A binder for this site on a putative long tail fiber protein from Alphaproteobacteria faces a mixed surface, where greasy side chains lie among the polar backbone groups of strands and loops. Covering the former is generally favorable, but each polar group that loses its water needs a new partner. None of these binders has been made or assayed, and all structures and binding effects are predictions.

Target sequence: MATASNLAPFYRGDTKSFNLTFRDANGDPIDLSGHELWFTMKREIGDADDAAVLQKRIVFLPNAESAAGNGVLILDSSETSAIDPGTYYFDMQKVIPENPPLVTTLMSGRVSVLPDVTQRVS

Starting minibinder, 67 residues: MIIEFNFYDKNGKIIGIFLMDDEEDVTQKEAEEFAENMKEITGENAKAEIKDGVLIIDTKPKGEDDD

Computed backbone of the complex, before any changes:
Amino acid sequence: MATASNLAPFYRGDTKSFNLTFRDANGDPIDLSGHELWFTMKREIGDADDAAVLQKRIVFLPNAESAAGNGVLILDSSETSAIDPGTYYFDMQKVIPENPPLVTTLMSGRVSVLPDVTQRVS
Amino acid sequence: MIIEFNFYDKNGKIIGIFLMDDEEDVTQKEAEEFAENMKEITGENAKAEIKDGVLIIDTKPKGEDDD
């Protein structure tokens, strides 16, 4: 059976970006200022976060894009180059840093990293 | 293509909408595979529908707080 990837697969070494939009139940933008986005990729769901092959954290700045509920997650070339090709579990979580923090899993699934053809010595 | 996720609190009330722009358009078959993968991973029912060029994924827990 085919290995399914919930997101478009990406080559190691490529820059991967995601445009994100957050709205409340009325369809109005959510002010993201000070909220965090966590993107985690692991070989096994049960792995500890310090064993993740990638974990990226973004803090949304108090600017016009955040006020409009818009953000961007970027995995740069150096980050994607550090991941061995294969299929991984991932999730994206939004964290509001309250006490205790409010954590919402936005999505979870599988994503594949493809081998790069060009292996330049950087 | 835009992928839309609807979020629910523990009482089943919608609390927000997350939209993410993916690089490629998705066919209905691919959308169904997406939902099947999510179900395998999370154990939650997931349904996928392409409507007006948007892939809609609904993962609302069935029957627990749905009165």
């Amino acid at each position: 059976m085919a290995t399914a990837s919930n997101l478009a697969p990406f080559y190691r070494g490529d820059t991967k970006s995601f445009n994100l939009t957050f709205r409340d139940a009325n369809g109005d933008p959510i002010d993201l200022s000070g909220h965090e986005l966590w993107f985690t990729m692991k070989r096994e769901i049960g792995d500890a976060d310090d064993a993740a092959v990638l974990q990226k954290r973004i803090v949304f700045l108090p600017n016009a894009e955040s006020a409009a509920g818009n953000g961007v997650l970027i995995l740069d070339s150096s980050e994607t180059s550090a991941i061995d090709p294969g299929t991984y579990y991932f999730d994206m979580q939004k964290v509001i840093p309250e006490n205790p923090p409010l954590v919402t899993t936005l999505m979870s699934g599988r994503v594949s990293v493809l081998p790069d053809v060009t292996q330049r010595v950087s | 293509m835009i992928i839309e996720f609807n979020f629910y609190d523990k009482n089943g009330k919608i609390i927000g909408i997350f939209l993410m722009d993916d690089e490629e358009d998705v066919t209905q078959k691919e959308a169904e595979e997406f939902a099947e993968n999510m179900k395998e991973i999370t154990g939650e029912n997931a349904k996928a529908e392409i409507k007006d060029g948007v892939l809609i994924i609904d993962t609302k827990p069935k029957g627990e707080d749905d009165d």

Each mutant is compared with the parent, meaning the best design so far. The first parent is the starting design, which cannot be placed on the target with confidence.

For the F34Y mutant, the predicted strength of binding shrinks. The mutation adds a hydroxyl to a ring on the binder's first helix, but neither version docks reliably, so contacts cannot explain the loss.

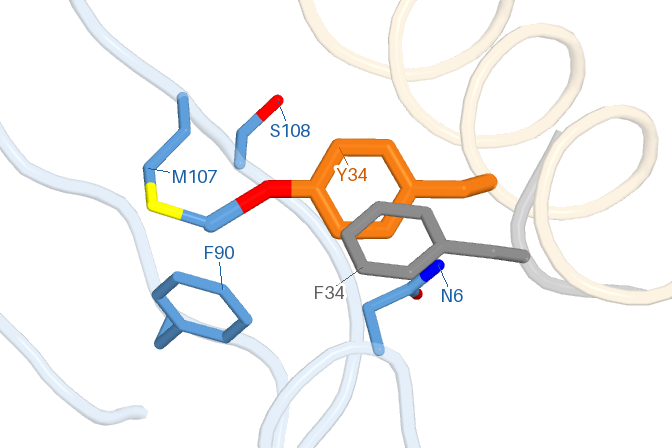
F34Y is shown near target Asn6, Phe90 and Met107, with the old side chain gray, the new one orange and target residues blue. Each close-up shows one of several predicted models, with close polar atoms joined by dashes; the text counts only contacts that most of the models share.

Against the parent, N37Y is predicted to make a poorer binder. A bulky ring replaces a small amide on the same helix, and the placement remains too uncertain to suggest a cause.

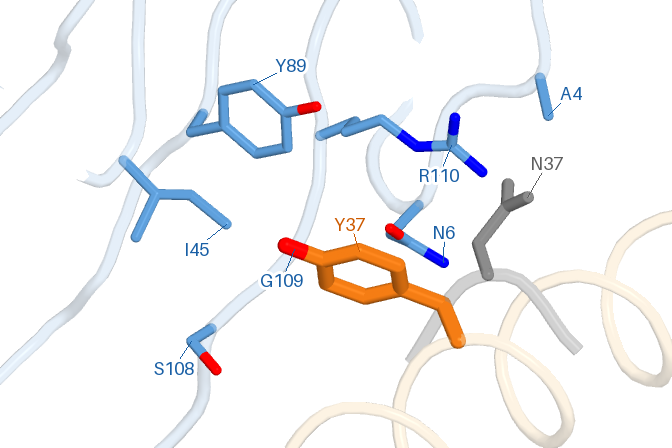
N37Y is shown with target Asn6, Tyr89 and Arg110.

The M38H mutation seems to help predicted binding. The binder now settles into a defined position, with His38 on its helix hydrogen bonding to target Ser108. The imidazole may suit that hydroxyl better than methionine does. This mutant becomes the parent.

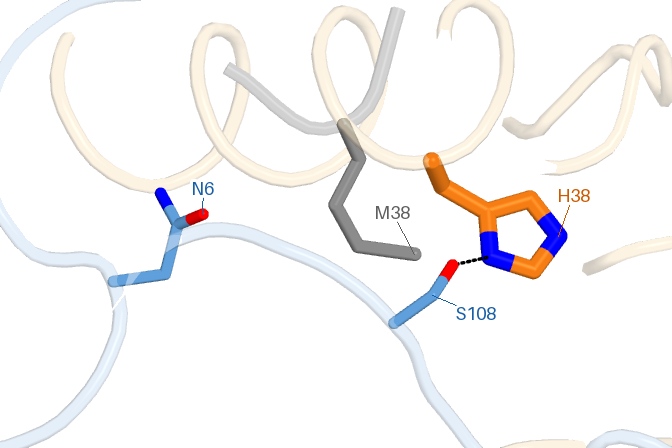
M38H is shown with target Asn6 and Ser108.

With L19Y, computed binding is essentially unaffected, and Leu19 stays. On the binder's second strand, either residue rests against target Thr21 and pairs with it backbone to backbone. Tyrosine also reaches target Arg23, and binder Phe7 meets target Phe22, without evident benefit.

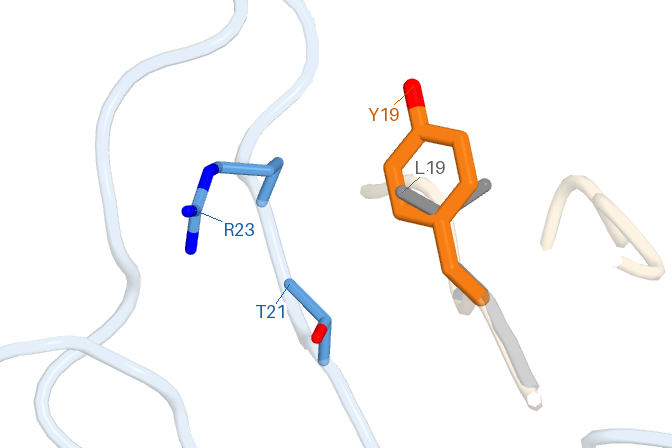
L19Y is shown with target Thr21 and Arg23.

When F34H is introduced, the modelled complex is far weaker. Binder Phe34 lies against target Asn6 and Met107, whereas the histidine mutant has no dependable placement. A smaller, more polar ring probably makes a poor cover for the methionine.

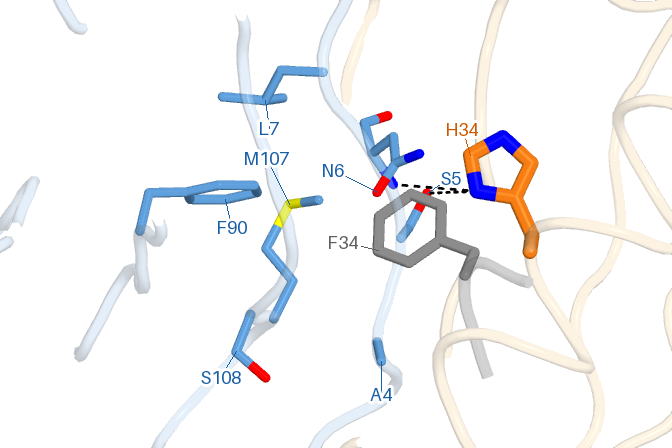
F34H is shown with target Asn6, Leu7, Phe90 and Met107.

For the D21A mutant, predicted binding falls sharply, and the docking becomes uncertain. Asp21, on the binder's second strand, pairs with target Asn19 through the backbone. Alanine could do the same, so this contact does not explain the drop.

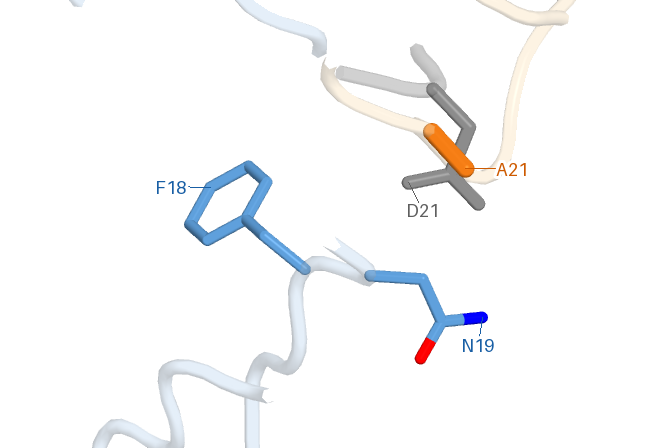
D21A is shown with target Phe18 and Asn19.

D22H is predicted to leave binding much as it is, and is not kept. Binder Asp22, at the end of the second strand, touches target Leu7 and Ala8 and hydrogen bonds to the Ala8 backbone. Histidine retains only the Leu7 contact, which suggests that the bond is dispensable.

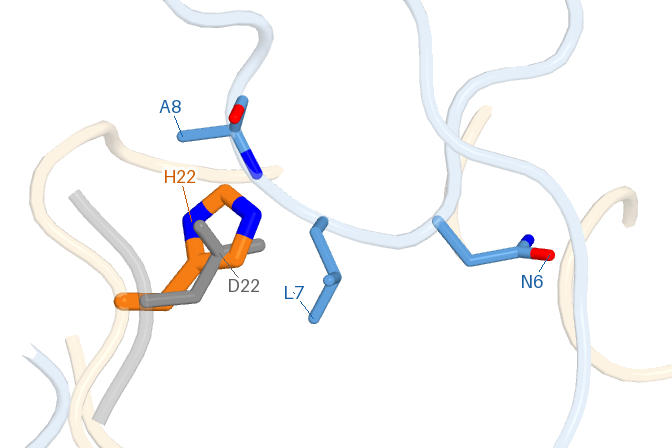
D22H is shown with target Asn6, Leu7 and Ala8.

The D21I mutation seems to hurt modelled binding. As with alanine, the parent's backbone pairing with target Asn19 gives way to an uncertain placement, even though isoleucine generally suits strands.

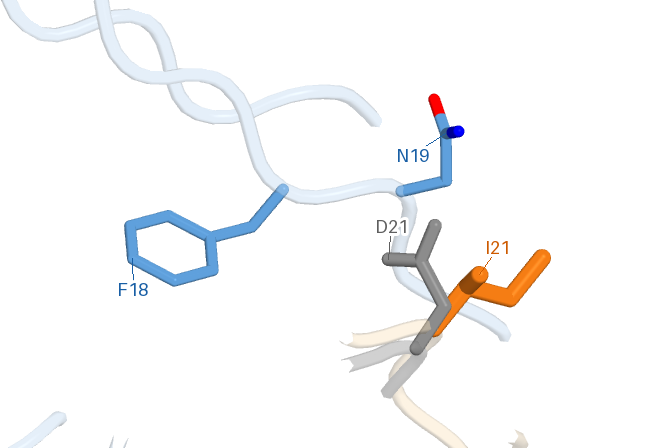
D21I is shown with target Phe18 and Asn19.

With V26Y, predicted binding improves. Val26, in a binder loop, has no lasting contact with the target, while tyrosine hydrogen bonds to the backbone of target Asn6. Its length and polar tip plausibly anchor the loop. Binder Ile17, Met20 and Phe34 also gain contacts with target Arg23, Leu7 and Phe90, respectively, although binder Phe5 leaves target Leu106. The parent is now V26Y+M38H.

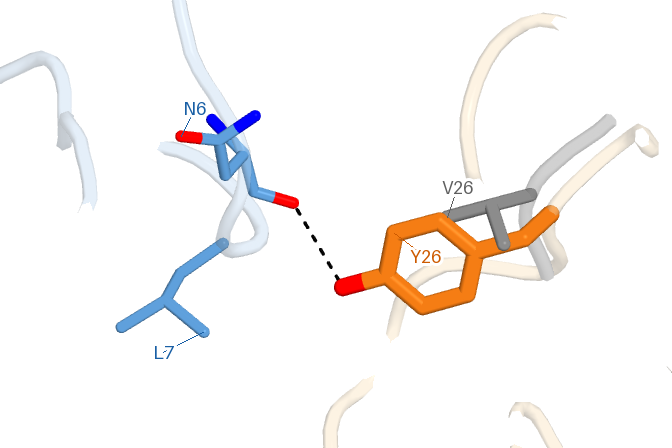
V26Y is shown with target Asn6 and Leu7.

When D21I is introduced into this parent, the computed complex is weaker. Here binder Asp21 nestles against target Asn19, hydrogen bonding to its side chain and backbone beyond the strand pairing. Isoleucine keeps only the pairing, so a polar side chain may be the better neighbor for this amide.

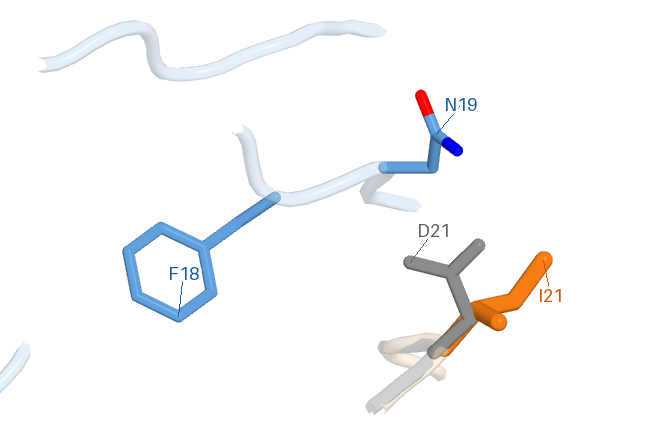
D21I is shown beside target Phe18 and Asn19.

For the F18L mutant, the predicted strength of binding persists, and the parent stands. Phe18, on the binder's second strand, sits among target Leu20, Phe22, Met92, Leu106 and Met107. Leucine reaches all but Met92, implying that this patch needs nonpolar bulk more than an aromatic ring.

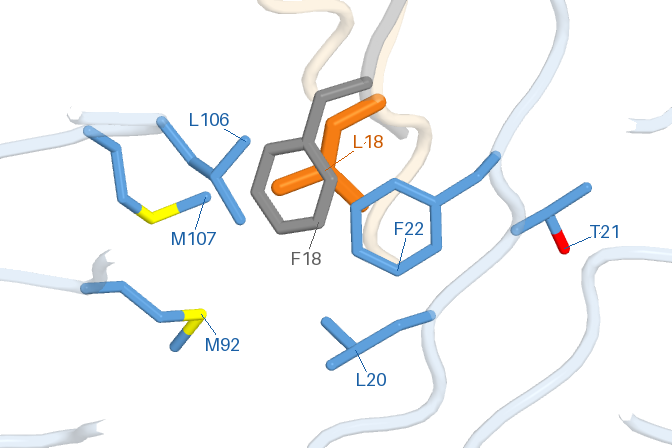
F18L is shown with target Leu20, Phe22, Met92, Leu106 and Met107.

Against the parent, F18Y is expected to give a poorer binder. Tyrosine hydrogen bonds to the backbone of target Leu106 and Met107, but loses the packing against Met92 and Met107. Binder Met20 also parts from target Met92. Since leucine is tolerated, the likely cost is fitting a hydroxyl into a greasy cluster.

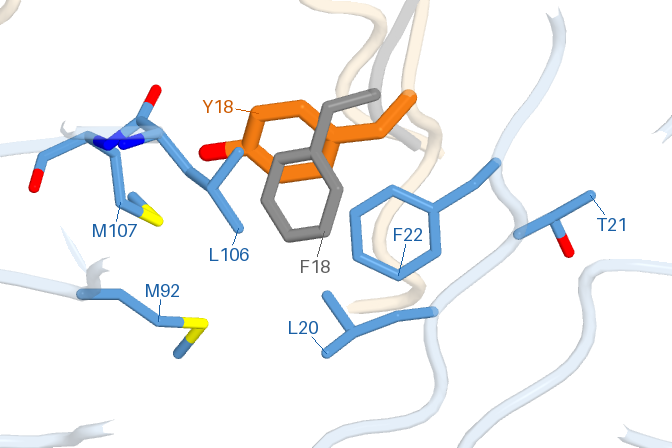
F18Y is shown with target Leu20, Phe22, Met92, Leu106 and Met107.

The H38M reversion seems to do little to computed binding. Methionine only grazes target Ser108, where histidine forms a hydrogen bond. That bond therefore appears inessential in this parent, perhaps because binder Tyr26 now helps hold the complex in place. His38 is retained.

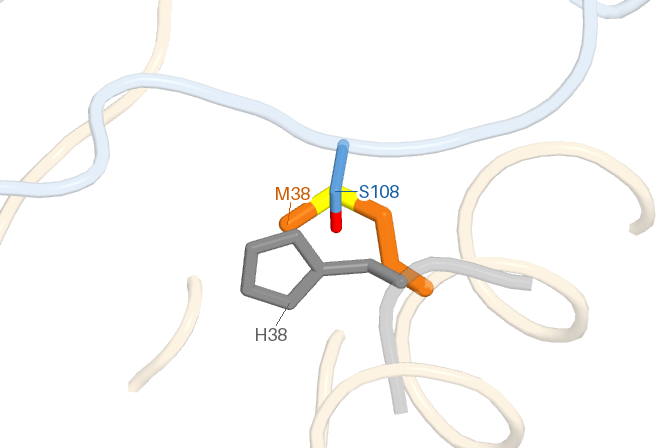
H38M is shown with target Ser108.

With T42Q, predicted binding is about the same. Thr42, on the binder's helix, just brushes target Thr105 and Ser108. The longer glutamine lies against both and hydrogen bonds to Ser108, possibly only repaying the cost of shedding water. It is not carried forward.

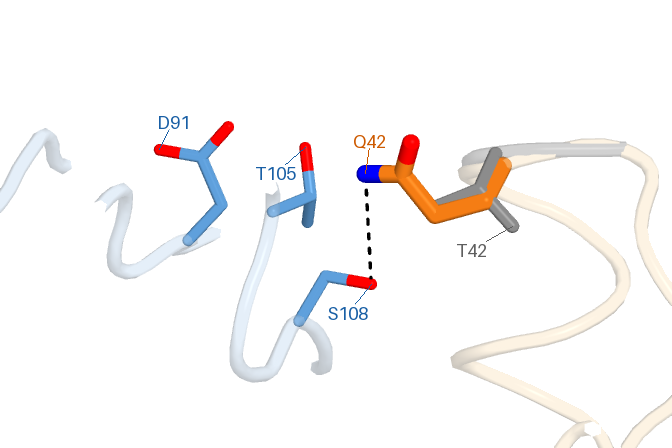
T42Q is shown with target Asp91, Thr105 and Ser108.

When N37Y is introduced into the current parent, the modelled complex is weaker. Binder Asn37 touches target Ala2, Asn6 and Arg110 and hydrogen bonds to Asn6. Tyrosine trades Ala2 for Ala4 and loses the bond, while binder Met20 and Asp22 slip off target Leu7. The ring may crowd this end of the target chain.

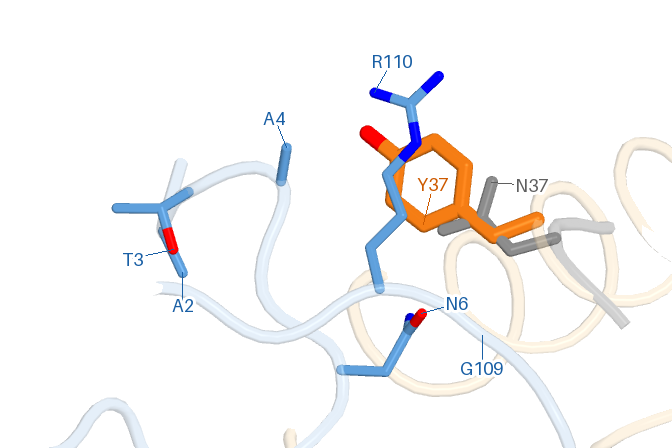
N37Y is shown with target Ala2, Ala4, Asn6 and Arg110.

Against the parent, F7H is predicted to make a far better binder. Phe7, on the binder's first strand, leans on target Leu106. Histidine preserves that contact and adds a hydrogen bond to the Leu106 backbone. The gain probably comes from satisfying a backbone polar group without giving up packing. The parent becomes F7H+V26Y+M38H.

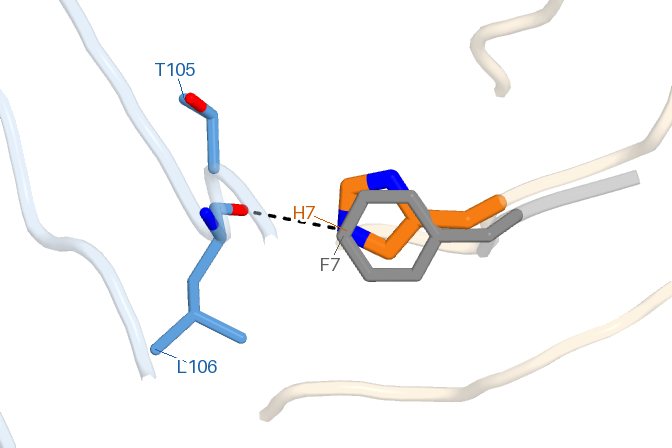
F7H is shown with target Thr105 and Leu106.

The D22G mutation seems to make no real difference to predicted binding, and Asp22 stays. Glycine gives up target Leu7 and the hydrogen bond to Ala8, which it now scarcely reaches, and binder Asp21 loses its bonds to target Asn19. A new salt bridge from binder Glu23 to target Lys16 may compensate, along with packing of binder Tyr26 against target Asn6.

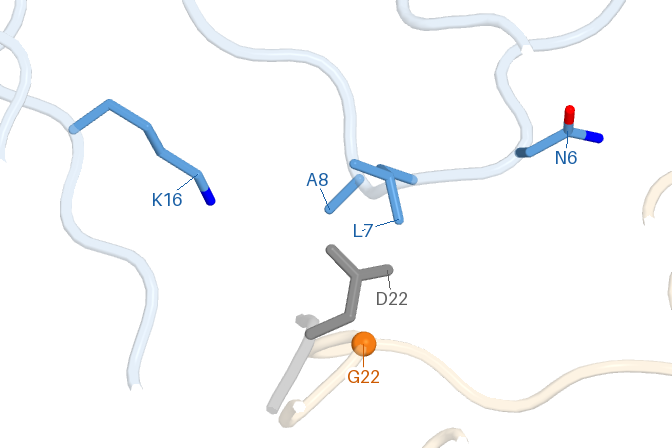
D22G is shown with target Asn6, Leu7, Ala8 and Lys16.

With F34N, computed binding suffers badly. In this parent, binder Phe34 covers target Asn6, Leu7, Phe90 and Met107. Asparagine offers only a hydrogen bond to the Asn6 backbone, apparently a poor exchange for that buried surface. Binder Ile3 also loses target Met107.

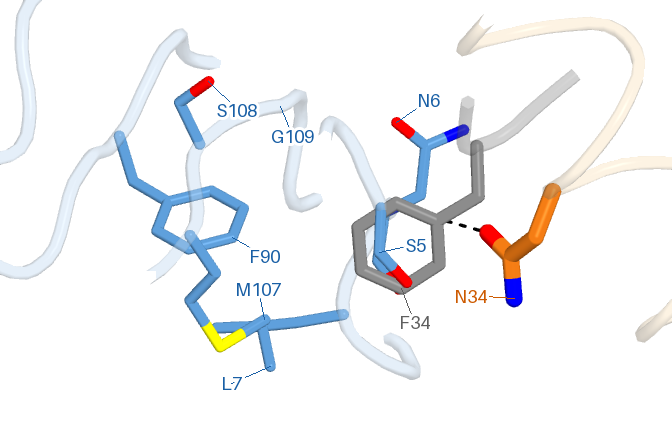
F34N is shown with target Asn6, Leu7, Phe90 and Met107.

When F34Y is introduced here, the predicted complex is far weaker. Tyrosine keeps target Asn6 but loses Leu7, Phe90 and Met107. Together with histidine and asparagine, it suggests that this hydrophobic patch tolerates polar groups poorly, even when the ring is preserved.

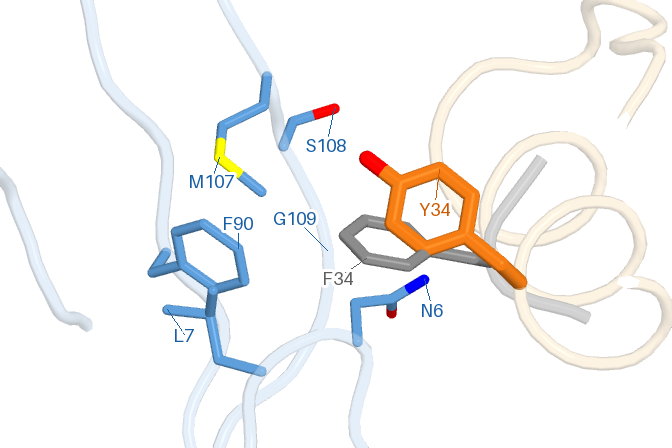
F34Y is shown with target Asn6, Leu7, Phe90 and Met107.

The best design overall is F7H+V26Y+M38H, which has a confidently modelled interface and is predicted to bind far better than the start.

Final sequence: MIIEFNHYDKNGKIIGIFLMDDEEDYTQKEAEEFAENHKEITGENAKAEIKDGVLIIDTKPKGEDDD

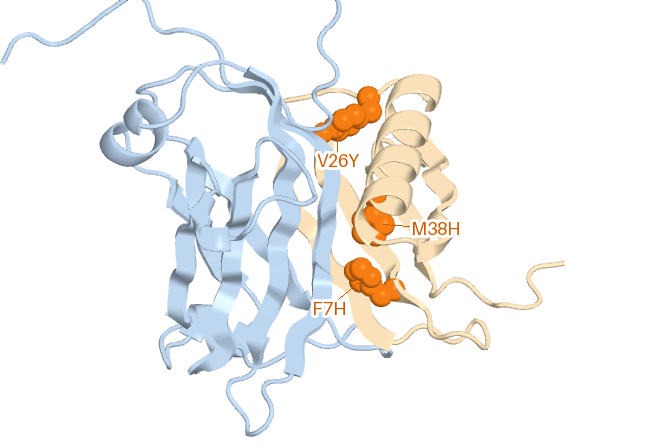
The whole final complex is shown with the target pale blue, the binder pale orange and the side chains that differ from the start as orange spheres.

The predictions favor a binder whose second strand pairs with the target backbone, joining binder Ile17, Leu19 and Asp21 to target Arg23, Thr21 and Asn19. Beside this pairing, they favor nonpolar cover for the surface around target Met107: phenylalanine at binder position 34 and phenylalanine or leucine at 18. Binder Ile3, Phe5, Met20 and Ile41 add further packing, though no mutant tests them.

Around that core, the favored side chains make well-placed hydrogen bonds, above all binder His7 to the backbone of target Leu106, then binder Tyr26 to the backbone of target Asn6. In the binder, Asp21 and Asn37 are worth keeping, His38 helps in one background but is replaceable in another, and positions 19, 22 and 42 tolerate the substitutions tried. The predictions argue against polar groups at 34, tyrosine at 18 or 37, and alanine or isoleucine at 21. They also warn against gaining a hydrogen bond at the expense of hydrophobic packing in the core of the interface.